Mutations in an antibody Fv modelled against a Paenibacillus ABM domain-containing protein

The target was an ABM domain-containing protein from Paenibacillus. Its site comprised helical surfaces rich in glutamate and glutamine, several aromatic side chains and a histidine-bearing loop. Binding was never measured, and all structures and outcomes described here were computed predictions.

Target sequence: MYICFVEYKIEDRYLNAYRDFMKEAKGQYSNMNIYEGTDQHGLFVELWQSESGEGAQQIKEERCSEHSSFAAVGEWISGGASKLHAWVFKPF

Starting design: VH: EVQLVESGGGLVQPGGSLRLSCAASGFTVSLKVIHWVRQAPGKGLEWVGALQVGGKTYYNSNLKSRFTISRDTSKNTVYLQMNSLRAEDTAVYYCARQYEKSLLGVLAYWGQGTLVTVSS VL: DIQMTQSPSSLSASVGDRVTITCRASESVKYWLSWYQQKPGKAPKLLIYNAKNLVSGVPSRFSGSGSGTDFTLTISSLQPEDFATYYCKQYDSRTNTFGQGTKVEIK

Backbone model:
């Protein structure tokens, strides 16, 4: 399985909105899981899975598009949408 | 099973208004991106707009002043409000759900369409 | 807005023919292009997304290629159920635009 790793920090004032949005939205994609940082307040990670490197790269590019179905998250990111970071990883 | 059922079409006079409904079943409408697409009789497909997760809307630039997309989550329904209707708005109107394998405007699930006729 | 131009507007073909339909964008849409099939009185059906990704359940005789501004839908061996109108659609970050359609008719 290839992974698209997405990371960002959510502003405190938007944490409740983010949690409400993602609580419902995370169940809509069987290939995605969300993790909350235990050591850094407001840090979140999305892990997207794909069977191919091309598929994972497409997920990365789609997730980073302002037309993404998750683009609303960018409005809540500390330092703005440009602080969303994403990478593709291959199986070791 | 994913289903979308459009309703509210009919005959309306120029300058009038009409609200179309897209009733969803098999999924929660607020958690998916819903698009409206129209097709004039004998013509091609024309994208009308989309309602994103989180409620943001985007429109065809030629229509955005007259058309509004909204939803009622308690009824699991998306609406297309059409105002100042013109003869060229005569079309079958489809709602469509964005494909779950894409985060962009790939339209995988379509309703049957509802006909709007704008005529004196 | 990005304009999408399909060629040809219509074509006639026989069962078993190889059919090629092109779609040209007025500016780059990268690979964000989808193909739809529509039969009279029916809603469109998604065939291909992201230029070349075949949707599950769509026959393997359908394939897509291209990137940037030039895209192609190919039907390797036309079947009776493939007589329909085909549309491309781009979905960049702001607008979605369909091509005008290509009608595939029986010869």
């Amino acid at each position: 399985m290839y992974i698209c790793f997405v990371e960002y920090k959510i502003e405190d004032r938007y944490l409740n909105a983010y949690r409400d949005f993602m609580k419902e939205a995370k169940g809509q994609y069987s290939n995605m899981n969300i993790y909350e940082g235990t050591d850094q307040h407001g840090l979140f990670v999305e892990l997207w899975q794909s069977e191919s490197g091309e598929g994972a790269q497409q997920i990365k590019e789609e997730r980073c598009s302002e037309h993404s179905s998750f683009a609303a998250v960018g409005e809540w990111i500390s330092g703005g949408a440009s602080k969303l970071h994403a990478w593709v990883f291959k199986p070791f | 099973e994913v289903q979308l059922v459009e309703s509210g079409g009919g005959l309306v006079q120029p300058g009038g208004s009409l609200r179309l409904s897209c009733a969803a079943s098999g999924f929660t409408v607020s958690l998916k991106v819903i698009h409206w697409v129209r097709q004039a009789p004998g013509k091609g497909l024309e994208w009308v707009g989309a309602l994103q997760v989180g409620g943001k809307t985007y429109y065809n630039s030629n229509l955005k002043s007259r058309f509004t997309i909204s939803r009622d989550t308690s009824k699991n329904t998306v609406y297309l409000q059409m105002n100042s209707l013109r003869a060229e708005d005569t079309a079958v109107y489809y709602c469509a759900r964005q494909y779950e394998k894409s985060l962009l405007g790939v339209l995988a699930y379509w309703g049957q369409g509802t006909l709007v006729t704008v005529s004196s | 807005d990005i304009q999408m131009t399909q060629s040809p507007s219509s074509l006639s073909a026989s069962v078993g023919d190889r059919v090629t339909i092109t779609c040209r964008a007025s500016e780059s849409v990268k690979y964000w292009l989808s193909w739809y099939q529509q039969k009279p009185g029916k809603a469109p059906k998604l065939l291909i997304y992201n230029a070349k990704n075949l949707v599950s359940g769509v026959p393997s005789r359908f394939s897509g290629s291209g990137s940037g501004t030039d895209f192609t839908l190919t039907i390797s061996s036309l079947q009776p159920e493939d007589f329909a109108t085909y549309y491309c659609k781009q979905y960049d970050s702001r607008t979605n635009t369909f091509g005008q359609g290509t009608k595939v008719e029986i010869k």

Numbering is sequential along each chain. Binder residues are marked VH or VL, and unmarked residues belong to the target. Each trial was built on the current lead, initially the starting design.

In trial 1, the binder carrying VH Ser30Asp and VL Ser93Pro/Arg94Phe was predicted to bind less well than the starting design. VL Pro93 gained packing on Ser65 and a backbone hydrogen bond to His67, but VL Phe94 only grazed that histidine, which the arginine had both packed against and bonded through its backbone. VH Asp30 made no steady contact. No single mutation could be blamed.

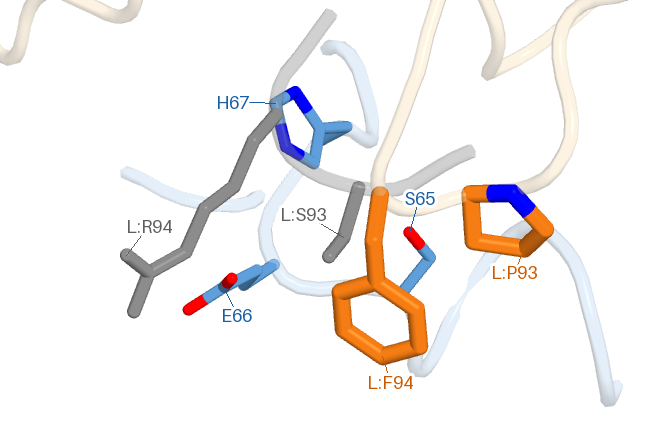
VL Ser93Pro/Arg94Phe beside Ser65, Glu66 and His67, with old side chains gray, new ones orange and target residues blue. Each close-up shows one of several predicted models, with close polar atoms joined by dashes; the text follows the consensus of the predictions, so the two can differ.

In trial 2, the VH Ser102Ile variant's predicted engagement faded sharply. The serine had lightly touched Tyr29 and Glu62, whereas the variant could not be placed reliably on the target. A bulky, branched side chain may have been incompatible with this part of CDR-H3.

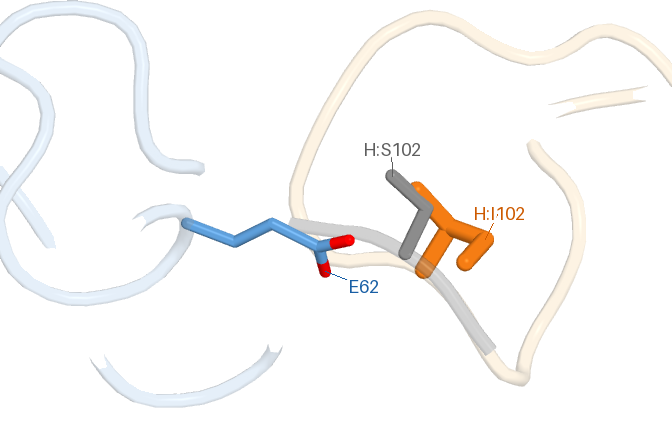
VH Ser102Ile near Glu62.

In trial 3, according to the model, VL Tyr91Asp likely enhanced binding, and the variant became the current lead. Neither residue at this CDR-L3 position contacted the target steadily, suggesting an indirect effect. VH Gln52 and the backbone of VH Leu103 gained hydrogen bonds to Ser69, while VH Leu31 moved from Glu24 to Gly27 and VL Lys52 lost its salt bridge with Glu54.

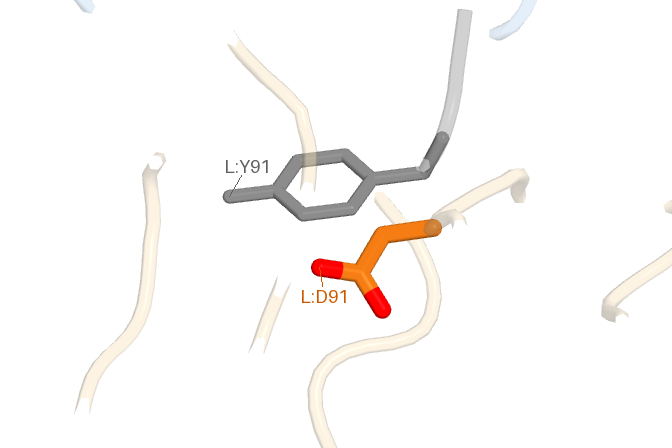
VL Tyr91Asp, with no target residue close enough to be drawn.

In trial 4, VH Val33Ile/Glu100Asp with VL Arg94Met strengthened the modelled association, and all three were carried forward. In a shifted pose, VH Ile33 packed against Ser69, where the shorter valine had made no steady contact in the preceding lead. VH Asp100 lost a marginal contact with Tyr29, and VL Met94 brushed His67 instead of Ala71, Ala72 and Glu75. VH Leu31 also settled against Phe21 and Glu24. Better CDR-H1 packing was a plausible explanation, although no mutation was isolated.

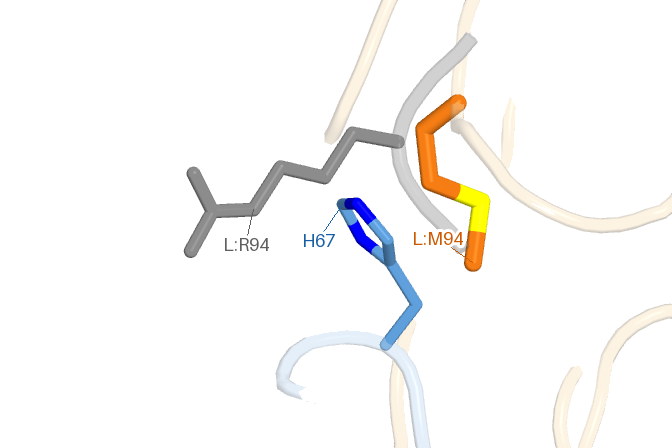
VL Arg94Met near His67, with the old binder laid onto the new pose.

In trial 5, introducing VH Leu31Val and VL Tyr31Thr/Asn50Ser gave much looser predicted binding. VH Leu31 had covered Phe21, Glu24, Ala25 and Gln28; in the altered pose, valine reached only Gly27 and the Gln28 backbone. VL Thr31 lost the tyrosine's contacts with Gln58 and Glu61, while VL Ser50 kept hydrogen bonds to Gln58 and Glu62. Shortening all three side chains probably removed too much packing surface.

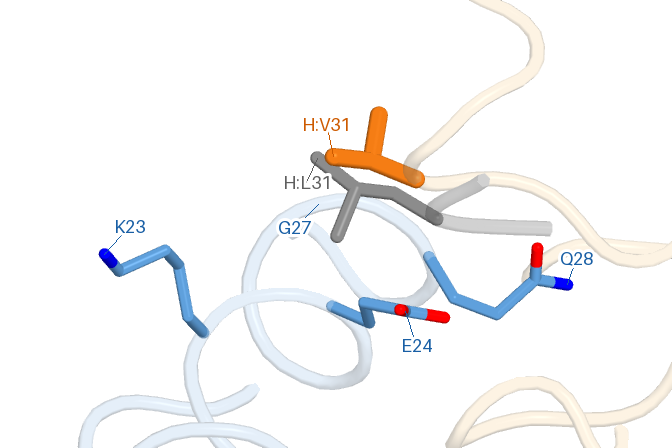
VH Leu31Val near Glu24, Gly27 and Gln28, with the old binder laid onto the new pose.

In trial 6, the VH Thr28His/Gln52Phe/Leu103Ser variant greatly underperformed the current lead in computed binding. No dependable pose emerged. Previously, VH Thr28 had hydrogen-bonded to Gln28, VH Gln52 had bonded to the backbone of His67 and Ser68, and VH Leu103 had nestled among Tyr29, Trp48, Glu62, Arg63 and Phe70. Serine would fill that partly aromatic pocket poorly, but the other mutations may also have contributed.

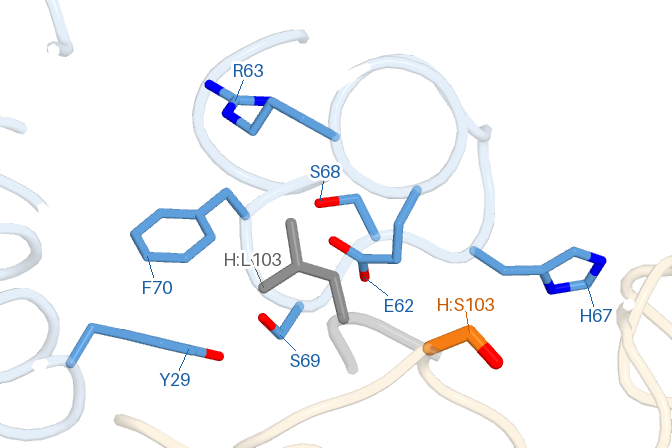
VH Leu103Ser among Tyr29, Glu62, Arg63 and Phe70.

In trial 7, the binder carrying VH Lys32Gln/Gly105Ser and VL Asp92Tyr improved in predicted binding and became the current lead. Where glycine had made no steady contact, VH Ser105 hydrogen-bonded to His67, using the backbone and side chain of both residues. VH Gln32 bonded to Gln28 but lacked the lysine's packing, and VL Tyr92, like the aspartate, only skimmed Ser65 and His67. The new histidine network may have helped, although the mutations were tested together.

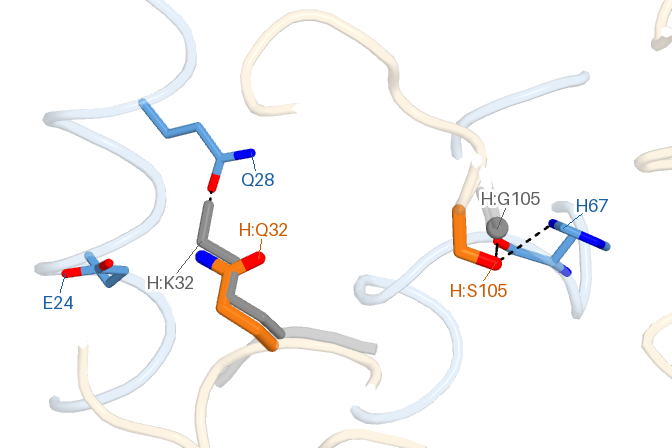
VH Lys32Gln/Gly105Ser with Glu24, Gln28 and His67, the old binder laid onto the new pose.

In trial 8, predicted engagement fell steeply with VH Ser105Ala and VL Asp91Glu/Met94Arg. Alanine, lacking a hydroxyl, kept none of the serine's bonds to His67, and VL Glu91 lost the packing that the aspartate had by then acquired on the same residue. A new salt bridge between VL Arg94 and Glu66 apparently did not compensate.

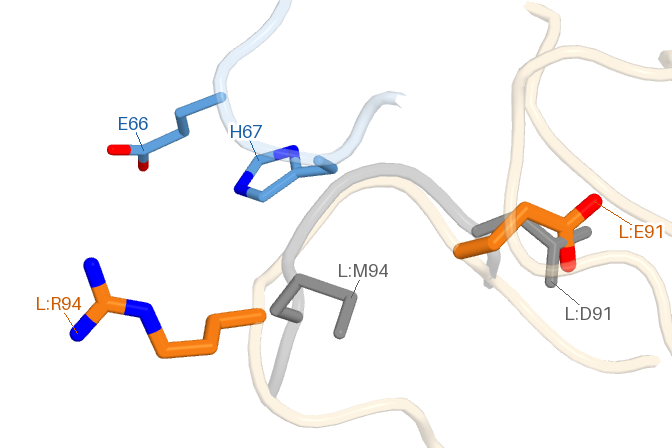
VL Asp91Glu/Met94Arg near Glu66 and His67.

In trial 9, the model indicated that VH Gln52Arg/Ser105Ala with VL Met94Arg greatly diminished binding. VH Arg52 exchanged a bond to the Ser68 backbone for one to the Glu66 backbone and packed on His67. VL Arg94 again paired with Glu66, losing the methionine's packing, and VH Ala105 again lacked steady contact. The two mutations shared with trial 8 were thus suspects, but could not be separated.

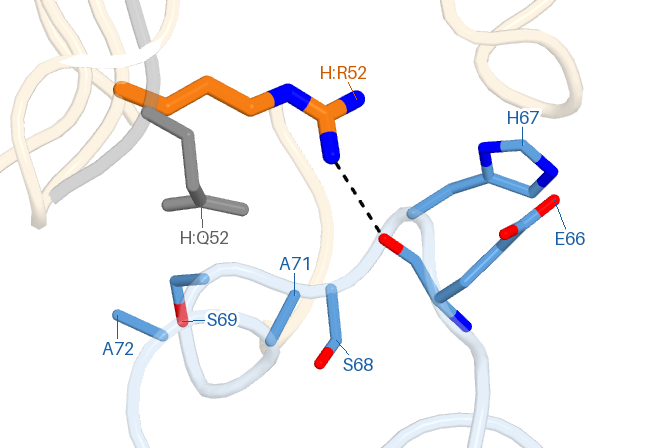
VH Gln52Arg beside Glu66, His67, Ser68 and Ser69.

In trial 10, VH Val53Asn markedly weakened the modelled association. This CDR-H2 valine had rested against Phe21, Ser69 and Ala72, whereas asparagine offered only a hydrogen bond to the Ser69 backbone. A polar amide was probably a poor substitute on this largely hydrophobic patch, despite new hydrogen bonds elsewhere.

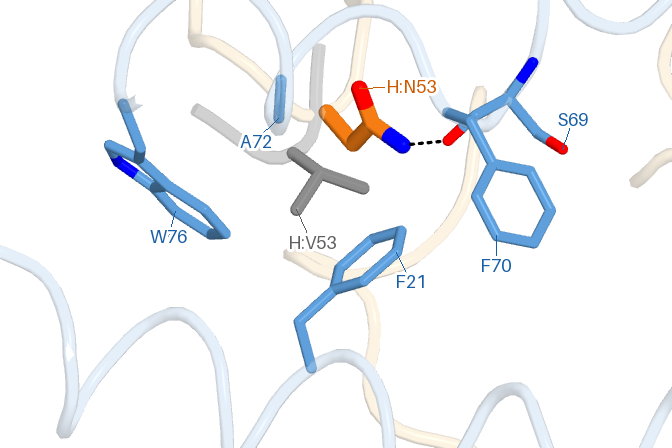
VH Val53Asn among Phe21, Ser69, Ala72 and Trp76.

In trial 11, introducing VH Gln98Arg/Leu104Val/Ser105Lys led to far looser predicted binding. The complex could not be modelled with confidence. VH Gln98 had lain at the edge of contact with Gln28, Tyr29 and Ser69, while VH Leu104 and VH Ser105 had both held His67. Two long, positively charged side chains may have crowded CDR-H3.

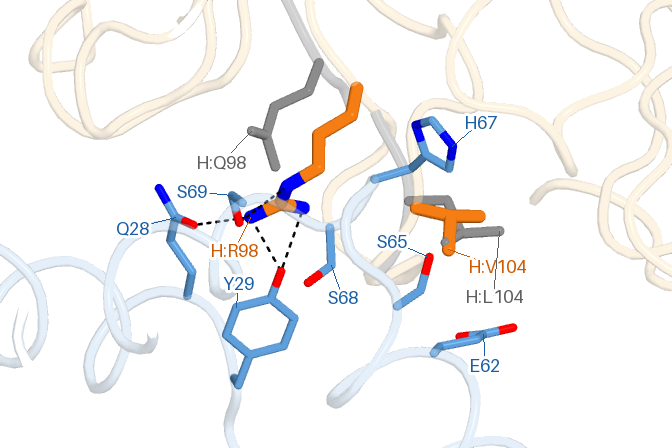
VH Gln98Arg/Leu104Val near Gln28, Tyr29, Glu62 and His67.

In trial 12, the variant with VH Leu104Glu and VL Tyr31Ser/Trp32His fell far short of the current lead in computed binding. Its pose was uncertain. All three original residues had packed against Glu62, so the mutations plausibly removed broad contact surfaces while placing a negative charge beside an acidic helix.

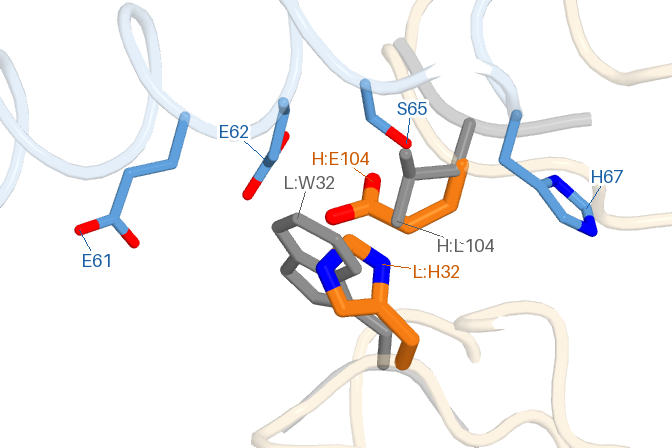
VH Leu104Glu and VL Trp32His near Glu61, Glu62, Ser65 and His67, with the variant laid onto the earlier pose.

In trial 13, the binder carrying VH Ser105Thr was impaired in predicted binding. Of the serine's hydrogen bonds to His67, only the link between backbones survived. Because threonine also has a hydroxyl, its extra methyl group probably prevented the required geometry.

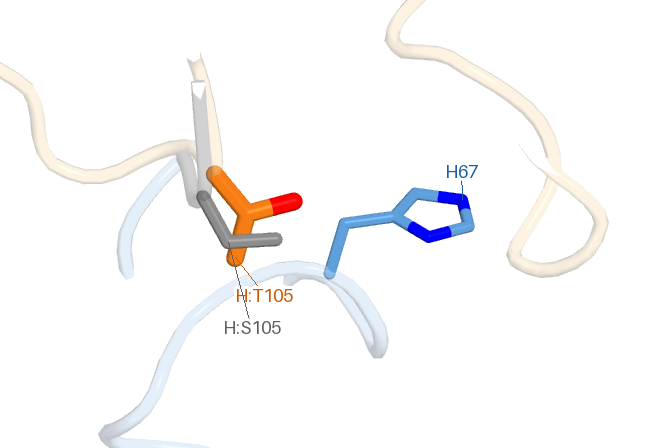
VH Ser105Thr beside His67.

In trial 14, the VH Leu104Val variant's modelled engagement faded. Valine still packed on Glu62 and His67, so its own contacts did not explain the result. Nearby, VL Trp32 lost packing on Ser65 and VL Asp91 traded packing on His67 for a backbone hydrogen bond, suggesting a subtly altered fit.

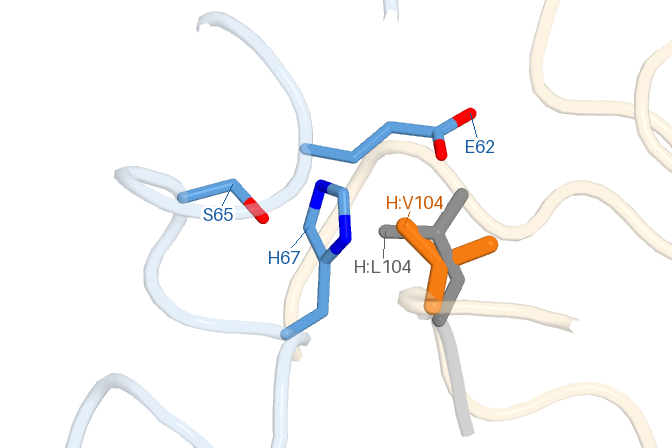
VH Leu104Val with Glu62, Ser65 and His67.

In trial 15, the model suggested that VL Trp32Asn/Asn50Lys/Met94Asn greatly diminished binding. VL Trp32 had spanned Glu61, Glu62 and Ser65, whereas asparagine scarcely reached Glu62. VL Lys50 formed a salt bridge with Glu62 and VL Asn94 bonded to His67, but VH Ser105 lost its backbone bonds to that histidine. The new polar contacts seemingly could not offset these losses.

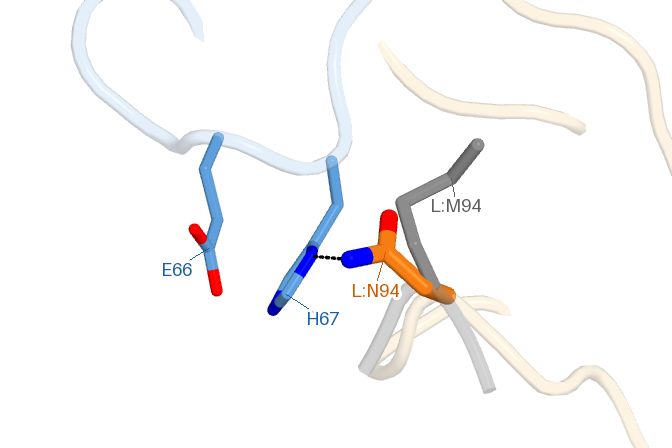
VL Met94Asn near Glu66 and His67.

The best design overall came from trial 7 and combined VH Lys32Gln/Val33Ile/Glu100Asp/Gly105Ser with VL Tyr91Asp/Asp92Tyr/Arg94Met. Its interface was confidently modelled, and it was predicted to bind far better than the starting design.

Final design: VH: EVQLVESGGGLVQPGGSLRLSCAASGFTVSLQIIHWVRQAPGKGLEWVGALQVGGKTYYNSNLKSRFTISRDTSKNTVYLQMNSLRAEDTAVYYCARQYDKSLLSVLAYWGQGTLVTVSS VL: DIQMTQSPSSLSASVGDRVTITCRASESVKYWLSWYQQKPGKAPKLLIYNAKNLVSGVPSRFSGSGSGTDFTLTISSLQPEDFATYYCKQDYSMTNTFGQGTKVEIK

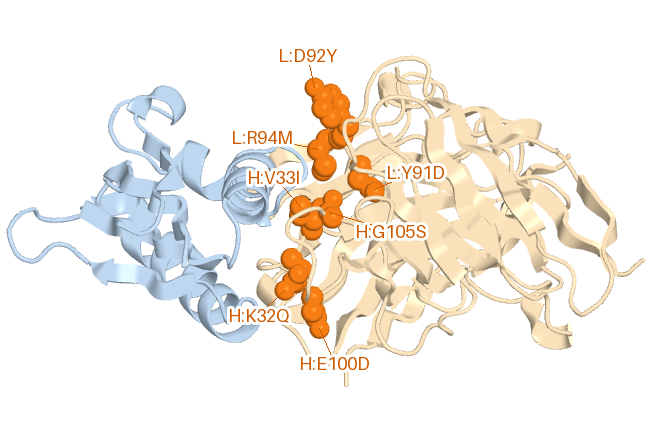
The final complex, with the target pale blue, the binder pale orange and side chains that differ from the start as orange spheres.

Taken together, the predictions favored an interface centred on CDR-H3, with VH Leu103 in the pocket lined by Tyr29, Trp48 and Phe70. Single mutations gave the clearest preferences: small serine over isoleucine at VH 102, leucine over valine at VH 104, serine over threonine for bonding His67 from VH 105, and nonpolar valine over asparagine at VH 53, against Phe21 and Ala72. Combined mutations supported, less directly, VH Leu103 itself, aliphatic packing from VH Leu31 and VH Ile33, aromatic rings at VL 31 and VL 32 along the acidic helix, and VL Asp91 and VL Met94 beside His67. The predictions disfavored shrinking the packing residues, making them polar or enlarging the CDR-H3 serines, and added salt bridges did not rescue variants that lost packing and hydrogen bonds around His67.